# Editing a minibinder against a Drosophila MD-2-related protein

The target was an MD-2-related lipid-recognition domain-containing protein from Drosophila, and the binder was a 65-residue minibinder.

Target sequence: MAATVKFTNAVCETKNKTWVTFDRCRLRAINRNKTVLNVDLNFLHPVHTADLNFRMQKKANGYKPWLGEYTVDFCALMRKSNHPVIKILIGVFKDFSTLNHTCPYVGKQILRDFYWDPTDLTVPLPSGEYAVLLTWIFDKKPQFVTKVYFTFHQDIFKD

Starting binder: QSLGFPGSVLLALLHLLWIGGASRASKEELKEAFKQILKEVEDDNSEEAKEVREEAKEYMEELSQ

Structure prediction before any mutation:
């Protein structure tokens, strides 16, 4: 194992309870080195389109921007599931989540016992503490935010 | 099939593909994905595109070991 990711916090916030409610947003420690993420939410209306704003932060003196800020059309990504790049991205979470098909999304959505497996390969990210902040935008408004915090450790001597 | 993303998004995708895909995709699937990203920036002279090419080539070199 050359790299490890350990979730340290998760924050889920609805900005519009008439569209999105959360039933669960928590971490569960499996052992010292493995923590899994569980998110349960409800869409109270069909979500036919969604923009996903992605930000990543690295902890230094407080959390500071890392790799910039991007907005993508999530439903368009899911329609391109056979594209070599998109297929791998979806593969990161599809076996853990109901977010595994094209839009629309209706009702309960689940991310169950999600974790990131260590890799044998060197990753060009510094070891440290990071946050991924996702804002989900549909019906012309930011509707909910998911923030996931983690430590990333990479042993450059893979032994 | 062009993805139509700017170079900064492609750079973020490179890192996400490596982190997530290395444990859930074959080396051949990863190589193909990186080749597609390289195709997206092959004629782009921006600093972001240069960084994408450099990082993608480093990842592909790692996969050849």
């Amino acid at each position: 194992m050359a790299a490890t990711v350990k979730f340290t916090n998760a924050v889920c916030e609805t900005k519009n309870k008439t569209w999105v409610t959360f039933d669960r947003c928590r971490l569960r420690a499996i052992n010292r080195n493995k923590t899994v993420l569980n998110v349960d939410l409800n869409f109270l209306h069909p979500v036919h389109t969604a923009d996903l704003n992605f930000r990543m932060q690295k902890k230094a003196n407080g959390y500071k921007p890392w790799l910039g800020e991007y907005t993508v059309d999530f439903c368009a990504l899911m329609r391109k599931s056979n594209h070599p790049v998109i297929k791998i991205l979806i593969g990161v979470f599809k076996d853990f989540s109901t977010l595994n098909h094209t839009c629309p999304y209706v009702g309960k959505q689940i991310l169950r016992d999600f974790y990131w497996d260590p890799t044998d390969l060197t990753v060009p990210l510094p070891s440290g503490e990071y946050a991924v902040l996702l804002t989900w935008i549909f019906d012309k408004k930011p509707q909910f935010v998911t923030k996931v915090y983690f430590t990333f450790h990479q042993d450059i001597f893979k032994d | 099939q062009s993805l139509g993303f700017p170079g900064s998004v492609l750079l973020a995708l490179l890192h996400l593909l490596w982190i997530g895909g290395a444990s859930r995709a074959s080396k051949e699937e990863l190589k193909e994905a990186f080749k597609q990203i390289l195709k997206e920036v092959e004629d782009d002279n921006s600093e972001e595109a240069k960084e994408v090419r450099e990082e993608a080539k480093e990842y592909m070199e790692e996969l050849s070991q």

All structures here were computed, and every outcome reflects an assessment of a modelled interface rather than a binding measurement.

The site on the target combined a largely hydrophobic helical face (P84, V85, I88, L89 and V92), strand residues F54, Y70 and V72, and a loop from Y115 to L125. The binder's first helix touched all three regions. Its N-terminal loop lay near target H83, its second helix covered target P84 and V85, and its third helix met the target loop. Each candidate was made from the running best and compared with it, and edits always refer to binder residues.

## 1. L3F and A22Y

Together, L3F and A22Y were predicted to be damaging, so the starting design remained the running best. Binder F3 kept the leucine's contacts with target H83, V85 and I86 and added a backbone hydrogen bond to K80. Binder Y22 left target T119 for L121, V123 and P124, while binder W18 lost L121. The tyrosine may have competed with that tryptophan, but neither edit was tested alone.

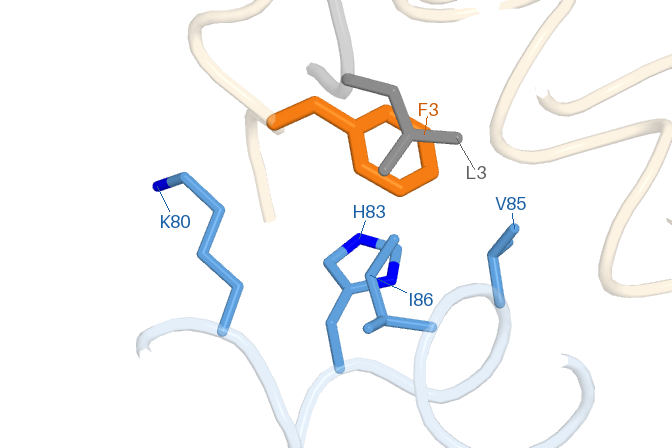
L3F beside target K80, H83, V85 and I86, with the old side chain gray, the new one orange and target residues blue. Dashes in these pictures mark polar contacts in a single prediction; the text follows the consensus of the predictions, so the two can differ.

## 2. A22Q

A22Q was predicted to be tolerated, leaving the running best unchanged. The alanine had rested against target T119; glutamine kept that contact, added a hydrogen bond to it and reached L121. There was evidently room for a longer side chain, but a hydrogen bond may gain little when both partners could bond to water instead.

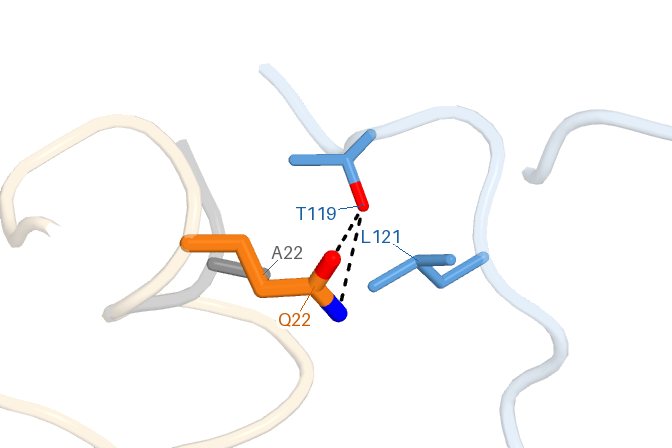
A22Q with target T119 and L121.

## 3. S23P

S23P was predicted to be advantageous and became part of the running best. In the loop after the binder's first helix, serine had touched target D117, whereas proline lay against W116, D117 and T119. Binder A22 also gained target L121. Proline restricts the backbone and presents a nonpolar ring, so it may have both steadied this turn and fitted the target loop more closely.

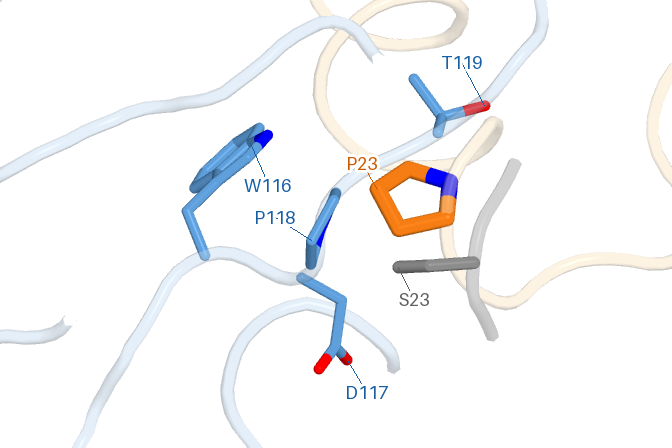
S23P with target W116, D117, P118 and T119.

## 4. S2T and A33E

The pairing of S2T with A33E was predicted to be severely damaging and was dropped. Binder S2 had made a backbone hydrogen bond to target K80, but T2 only grazed H83. In the second helix, A33 had sat against target V85; glutamate touched P84 too and hydrogen-bonded to the V85 backbone. Binder W18 also lost its hydrogen bond to target T122. Placing a charge against a nonpolar patch was a plausible cost, though its share could not be separated.

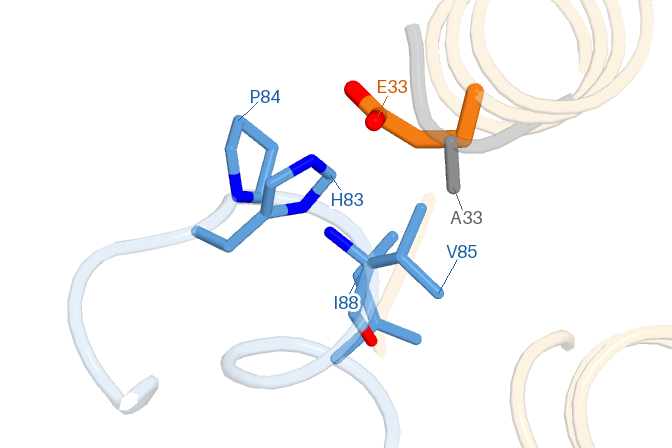
A33E with target H83, P84, V85 and I88.

## 5. A12L and I37M

A12L with I37M was predicted to be highly damaging, and neither was kept. Binder L12 extended the alanine's contact with target Y70 to L89, while M37 touched target V85 as isoleucine had. The binder shifted, and its N-terminal loop lost contacts with target H83. The extra bulk at position 12 may have wedged the first helix out of place, although the methionine could also have contributed.

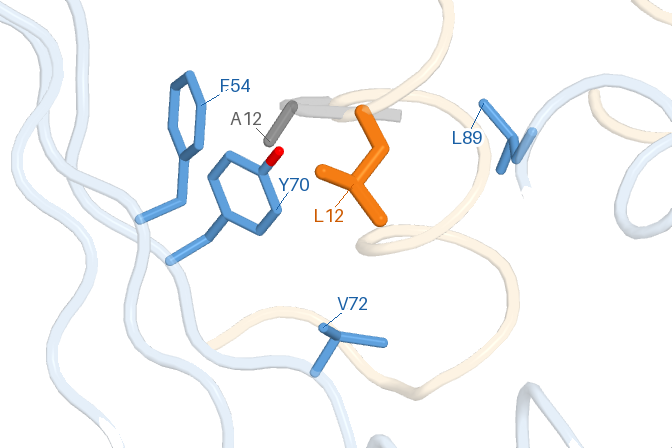
A12L with target F54, Y70, V72 and L89, the old binder overlaid on the new pose.

## 6. L13M and E32L

For L13M and E32L, the prediction was that the pair would be tolerated, and the running best stood. Binder M13 retained target L89 but gave up the leucine's contact with V85. At binder position 32, leucine touched target P84 just as glutamate had. Making that side chain hydrophobic brought no evident benefit in this combination.

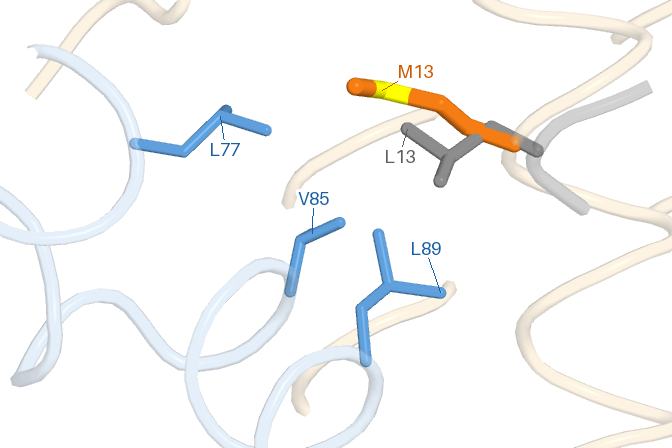
L13M with target L77, V85 and L89.

## 7. V9D

On its own, V9D was predicted to be damaging and was discarded. The valine, in the binder's first helix, had leaned on target Y70. Aspartate only brushed target T71, V72 and D73, and the binder moved, with its L13 losing target L89. The edit probably cost a useful nonpolar contact while bringing a negative charge near target D73.

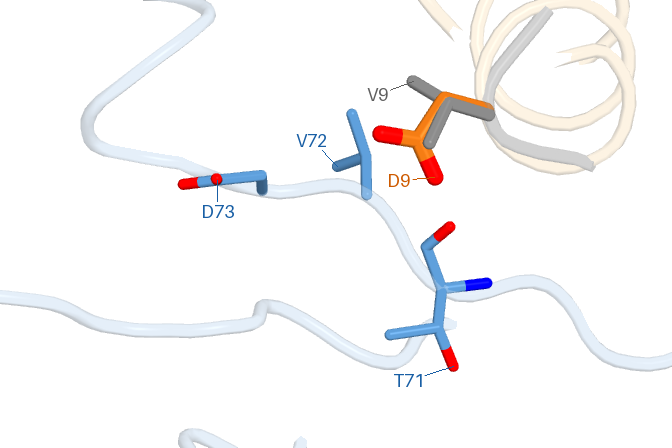
V9D with target T71, V72 and D73, the old binder overlaid on the new pose.

## 8. L3V and R24L

Combined, L3V and R24L were predicted to be very damaging and went no further. Binder L3 had covered target H83, V85 and I86, whereas valine found no consistent partner. Binder R24 had hydrogen-bonded to the backbone of target V92 and Y115, touched F96 and formed a salt bridge with D117. Leucine, which cannot make those polar interactions, touched only V92. The pose changed, and either loss could have been responsible.

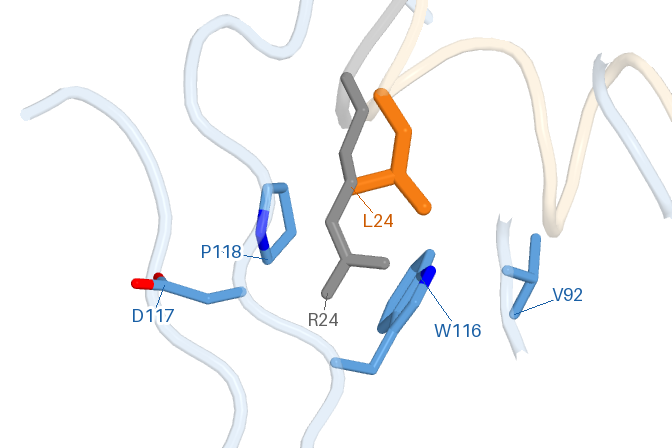
R24L with target V92, W116, D117 and P118, the old binder overlaid on the new pose.

## 9. A22L and E29D

A22L and E29D were predicted to be tolerated together, but were not carried forward. Binder L22 kept target L121 and lost the alanine's contacts with T119, including a backbone hydrogen bond. Binder E29 had made only slight contact with target K87 and I88, while aspartate formed a salt bridge with K87. These changes may have offset each other, or each may have mattered little.

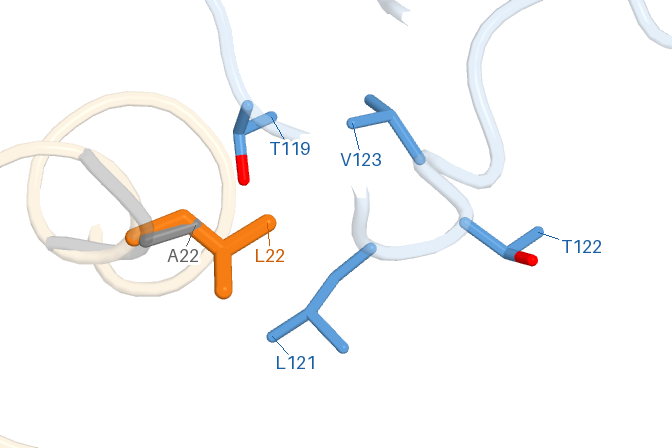
A22L with target T119, L121, T122 and V123.

## 10. L17M

The single edit L17M was predicted to be tolerated, with no change to the running best. Leucine in the binder's first helix had met target V85, I88 and L89, and methionine kept V85 and I88. A flexible side chain of similar size apparently covered this hydrophobic patch about as well.

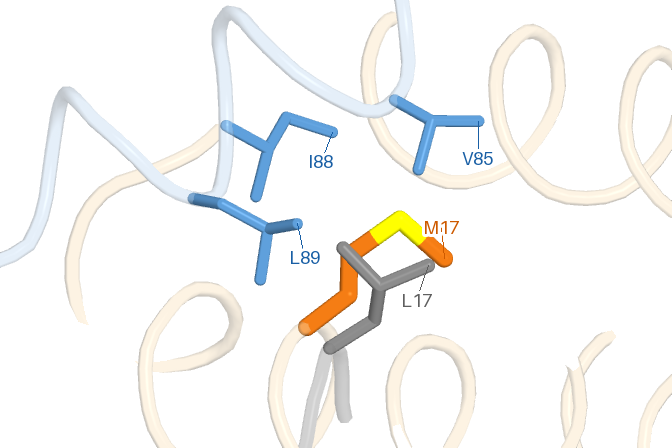
L17M with target V85, I88 and L89.

## 11. A33W

A33W was predicted to be severely damaging and was rejected. The binder's alanine had fitted against target V85, but the tryptophan variant could not be placed reliably on the target, so its contacts were unknown. Together with the A33E candidate, this suggested that the second helix approached the target too closely here to accept a large side chain.

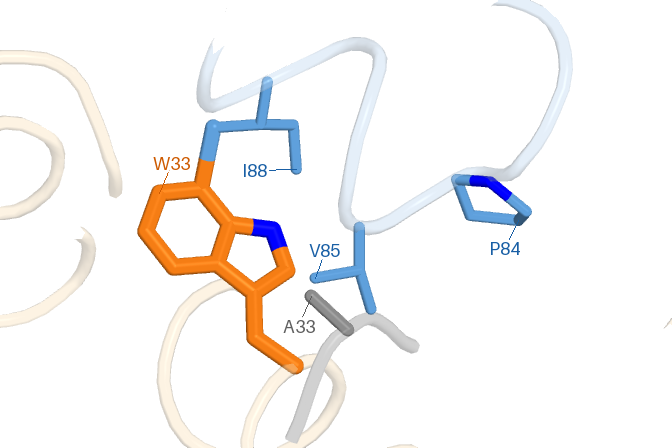
A33W with target P84, V85 and I88.

## 12. E29R

Reversing a charge with E29R was predicted to be damaging, so glutamate stayed. It had only skimmed target K87 and I88, whereas arginine settled against I88. That added contact did not help, perhaps because it put a positive charge near target K87. The earlier tolerance of aspartate here fitted this reading.

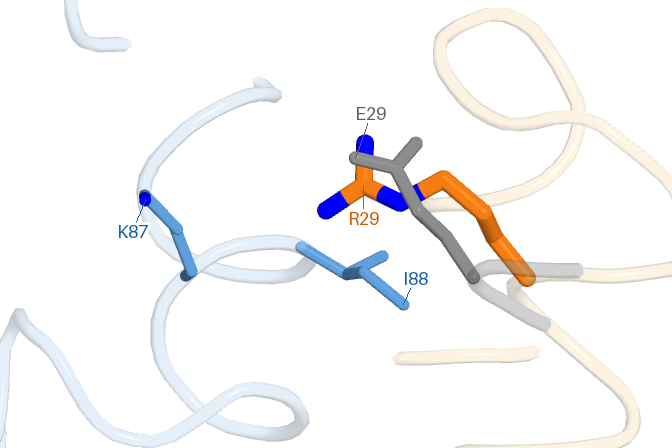
E29R with target K87 and I88.

## 13. L13M and G20A

L13M together with G20A was predicted to be advantageous, and both joined S23P in the running best. Binder M13 again kept target L89 and lost V85. Binder G20 had scarcely reached target V92 and W116, but alanine's methyl group rested on V92. Alanine also favors a helix more than glycine does. Since L13M had brought no gain alongside E32L, G20A was the likelier contributor, although it was never tested alone.

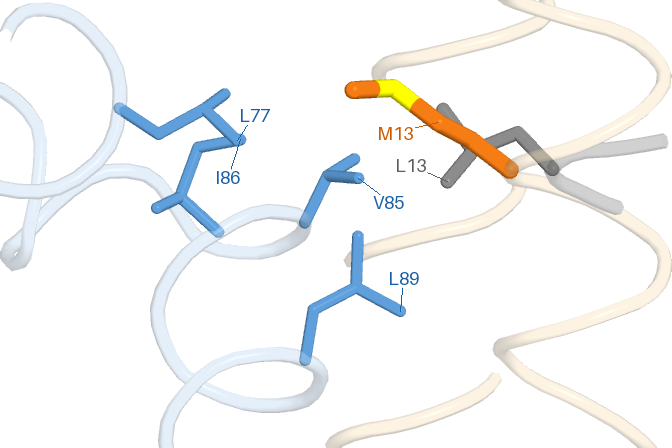
L13M with target L77, V85, I86 and L89.

## 14. F5Y and A22Q

F5Y paired with A22Q was predicted to be tolerated and did not replace the running best. In the binder's N-terminal loop, F5 had touched target L77, while tyrosine touched V72 instead. Binder A22 had been only lightly in contact with target L121; glutamine reached both L121 and T119 and hydrogen-bonded to the latter. As before, that bond came with no overall gain.

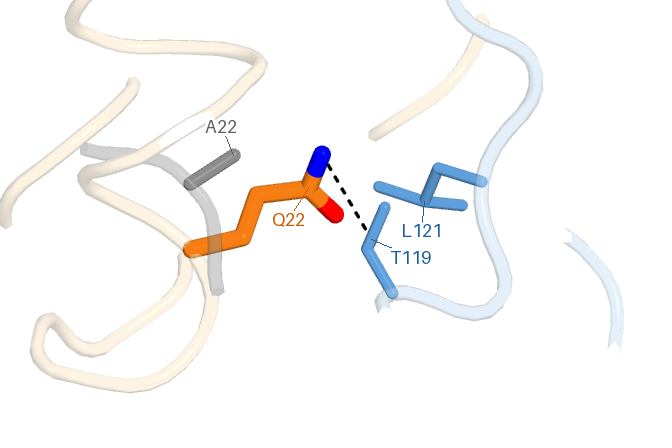
A22Q with target T119 and L121.

## 15. L30A and Q36F

The prediction for L30A with Q36F was that they would be damaging, and both were set aside. Binder position 30 made only marginal contact with target I88 as either residue. Binder F36 kept target H83 but traded the glutamine's P84 contact for V85, and binder P23 lost target D117. The ring may have fitted poorly, or removing leucine may have weakened the binder's own core; the contacts did not settle which.

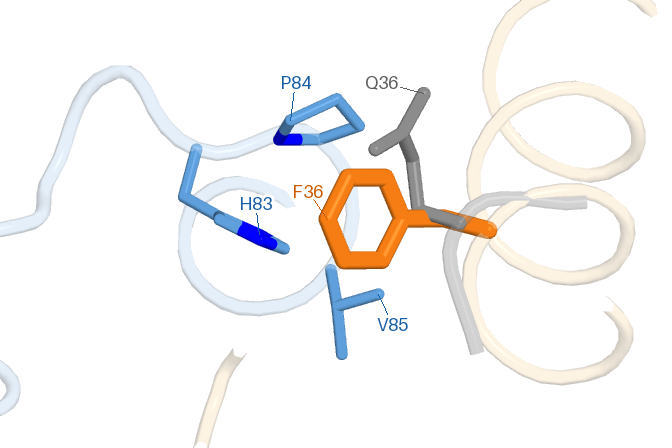
Q36F with target H83, P84 and V85.

## 16. S8A

S8A was predicted to be damaging, so the serine remained. Both side chains lay at the edge of contact with target Y70, and the interface lost a distant hydrogen bond between binder E62 and the target T122 backbone. Local contacts did not explain the result. Serine can stabilize the start of a helix, which might have been its role here.

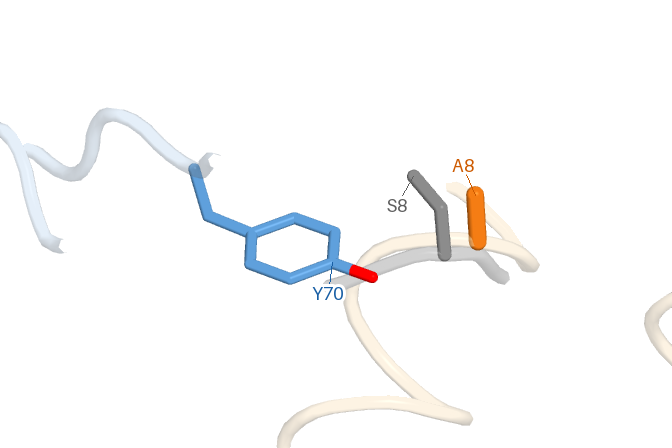
S8A with target Y70.

## 17. L3F and Q36E

When combined, L3F and Q36E were predicted to be damaging and were not retained. Binder F3 touched target K80, H83 and I86 but lost the leucine's V85 contact and backbone hydrogen bond to K80. Binder Q1 also lost its bond to target H83. Binder E36 kept the glutamine's contacts with target H83 and P84. A disturbed N-terminal loop was a possible cause, though the new charge could not be ruled out.

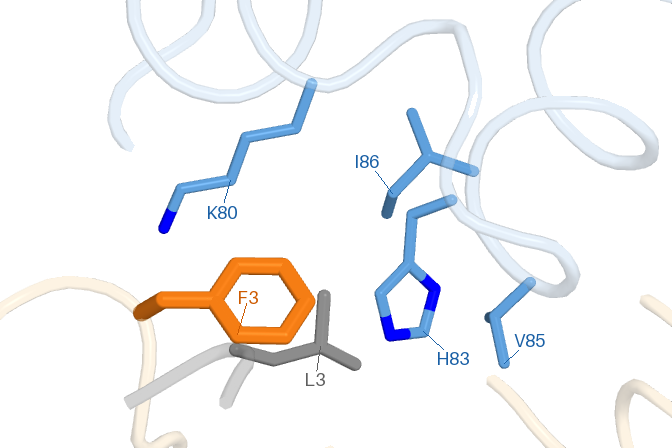
L3F with target K80, H83, V85 and I86.

## 18. A20D and E32Q

A20D and E32Q were jointly predicted to be damaging, and the running best held. Binder D20 kept the alanine's contact with target V92 and added a hydrogen bond to W116, while Q32 touched target P84 as glutamate had. The new bond may not have repaid the cost of moving a carboxylate from water into hydrophobic surroundings, although aspartate's effect was not isolated.

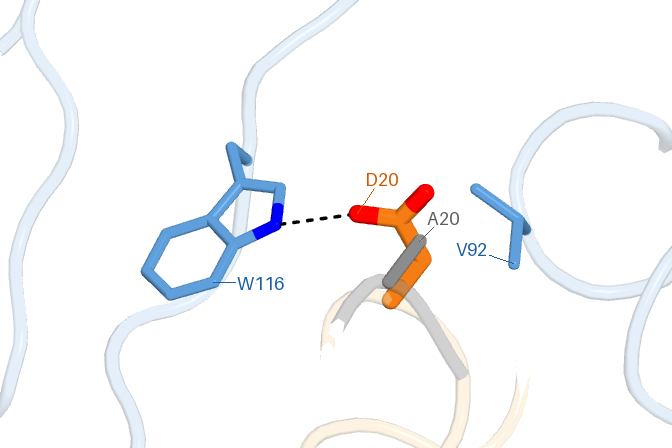
A20D with target V92 and W116.

## 19. L14A and L17I

L14A with L17I was predicted to be tolerated and was not adopted. Binder position 14 had no consistent target contact before or after. Binder I17 kept target I88 and L89 but lost V85, again suggesting some freedom among similar hydrophobic residues. Binder R24 lost its salt bridge to target D117 and hydrogen bond to V92 without an overall penalty, so those particular bonds appeared dispensable here.

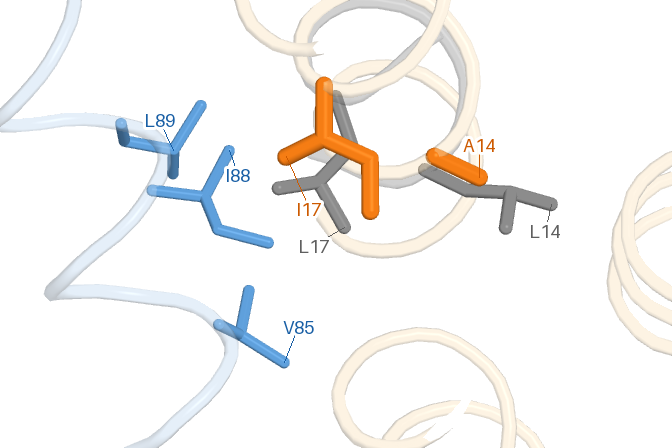
L17I and L14A with target V85, I88 and L89.

## The resulting design

The best design overall was candidate 13, carrying L13M, G20A and S23P. It was predicted to be far better than the starting binder, and its interface was modelled with confidence.

Final binder: QSLGFPGSVLLAMLHLLWIAGAPRASKEELKEAFKQILKEVEDDNSEEAKEVREEAKEYMEELSQ

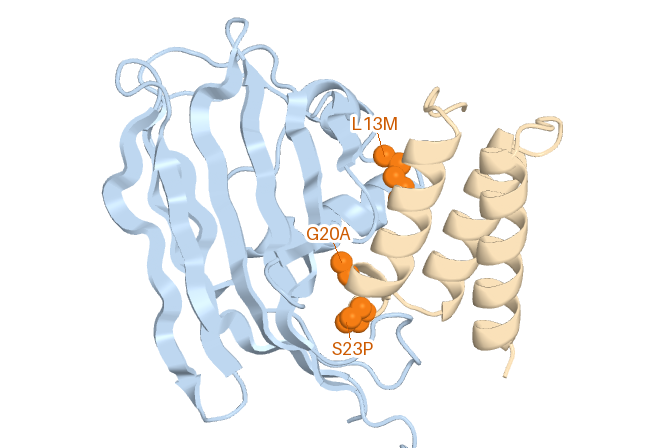
The whole final complex, with the target pale blue, the binder pale orange and side chains that differ from the start shown as orange spheres.

## What this target wants from a binder

The predictions favored a hydrophobic first helix spanning the site. Binder M13 and L17 covered the target's helical face around L89, A12 and L16 met target Y70 and F54, and W18 and I19 lay along the target loop. Position 17 accepted leucine, methionine or isoleucine. At the end of this helix and just beyond, the favored residues were a small nonpolar alanine at 20, against target V92, and proline at 23, beside target D117.

The predictions also favored keeping binder A33 small against target V85, an acidic residue at 29 near target K87, and serine at 8. Binder L3, beside target H83, V85 and I86, and binder R24, with its hydrogen bonds to the target backbone, seemed worth preserving, though the evidence for both came from paired edits. Position 22 accepted glutamine or leucine without benefit.

The clearest things to avoid were aspartate at binder position 9, arginine at 29 and tryptophan at 33. Paired edits also cautioned against acidic residues at 20 or 33, extra bulk at 12 and replacing Q36. Overall, the predictions favored compact nonpolar additions over larger side chains or extra hydrogen bonds.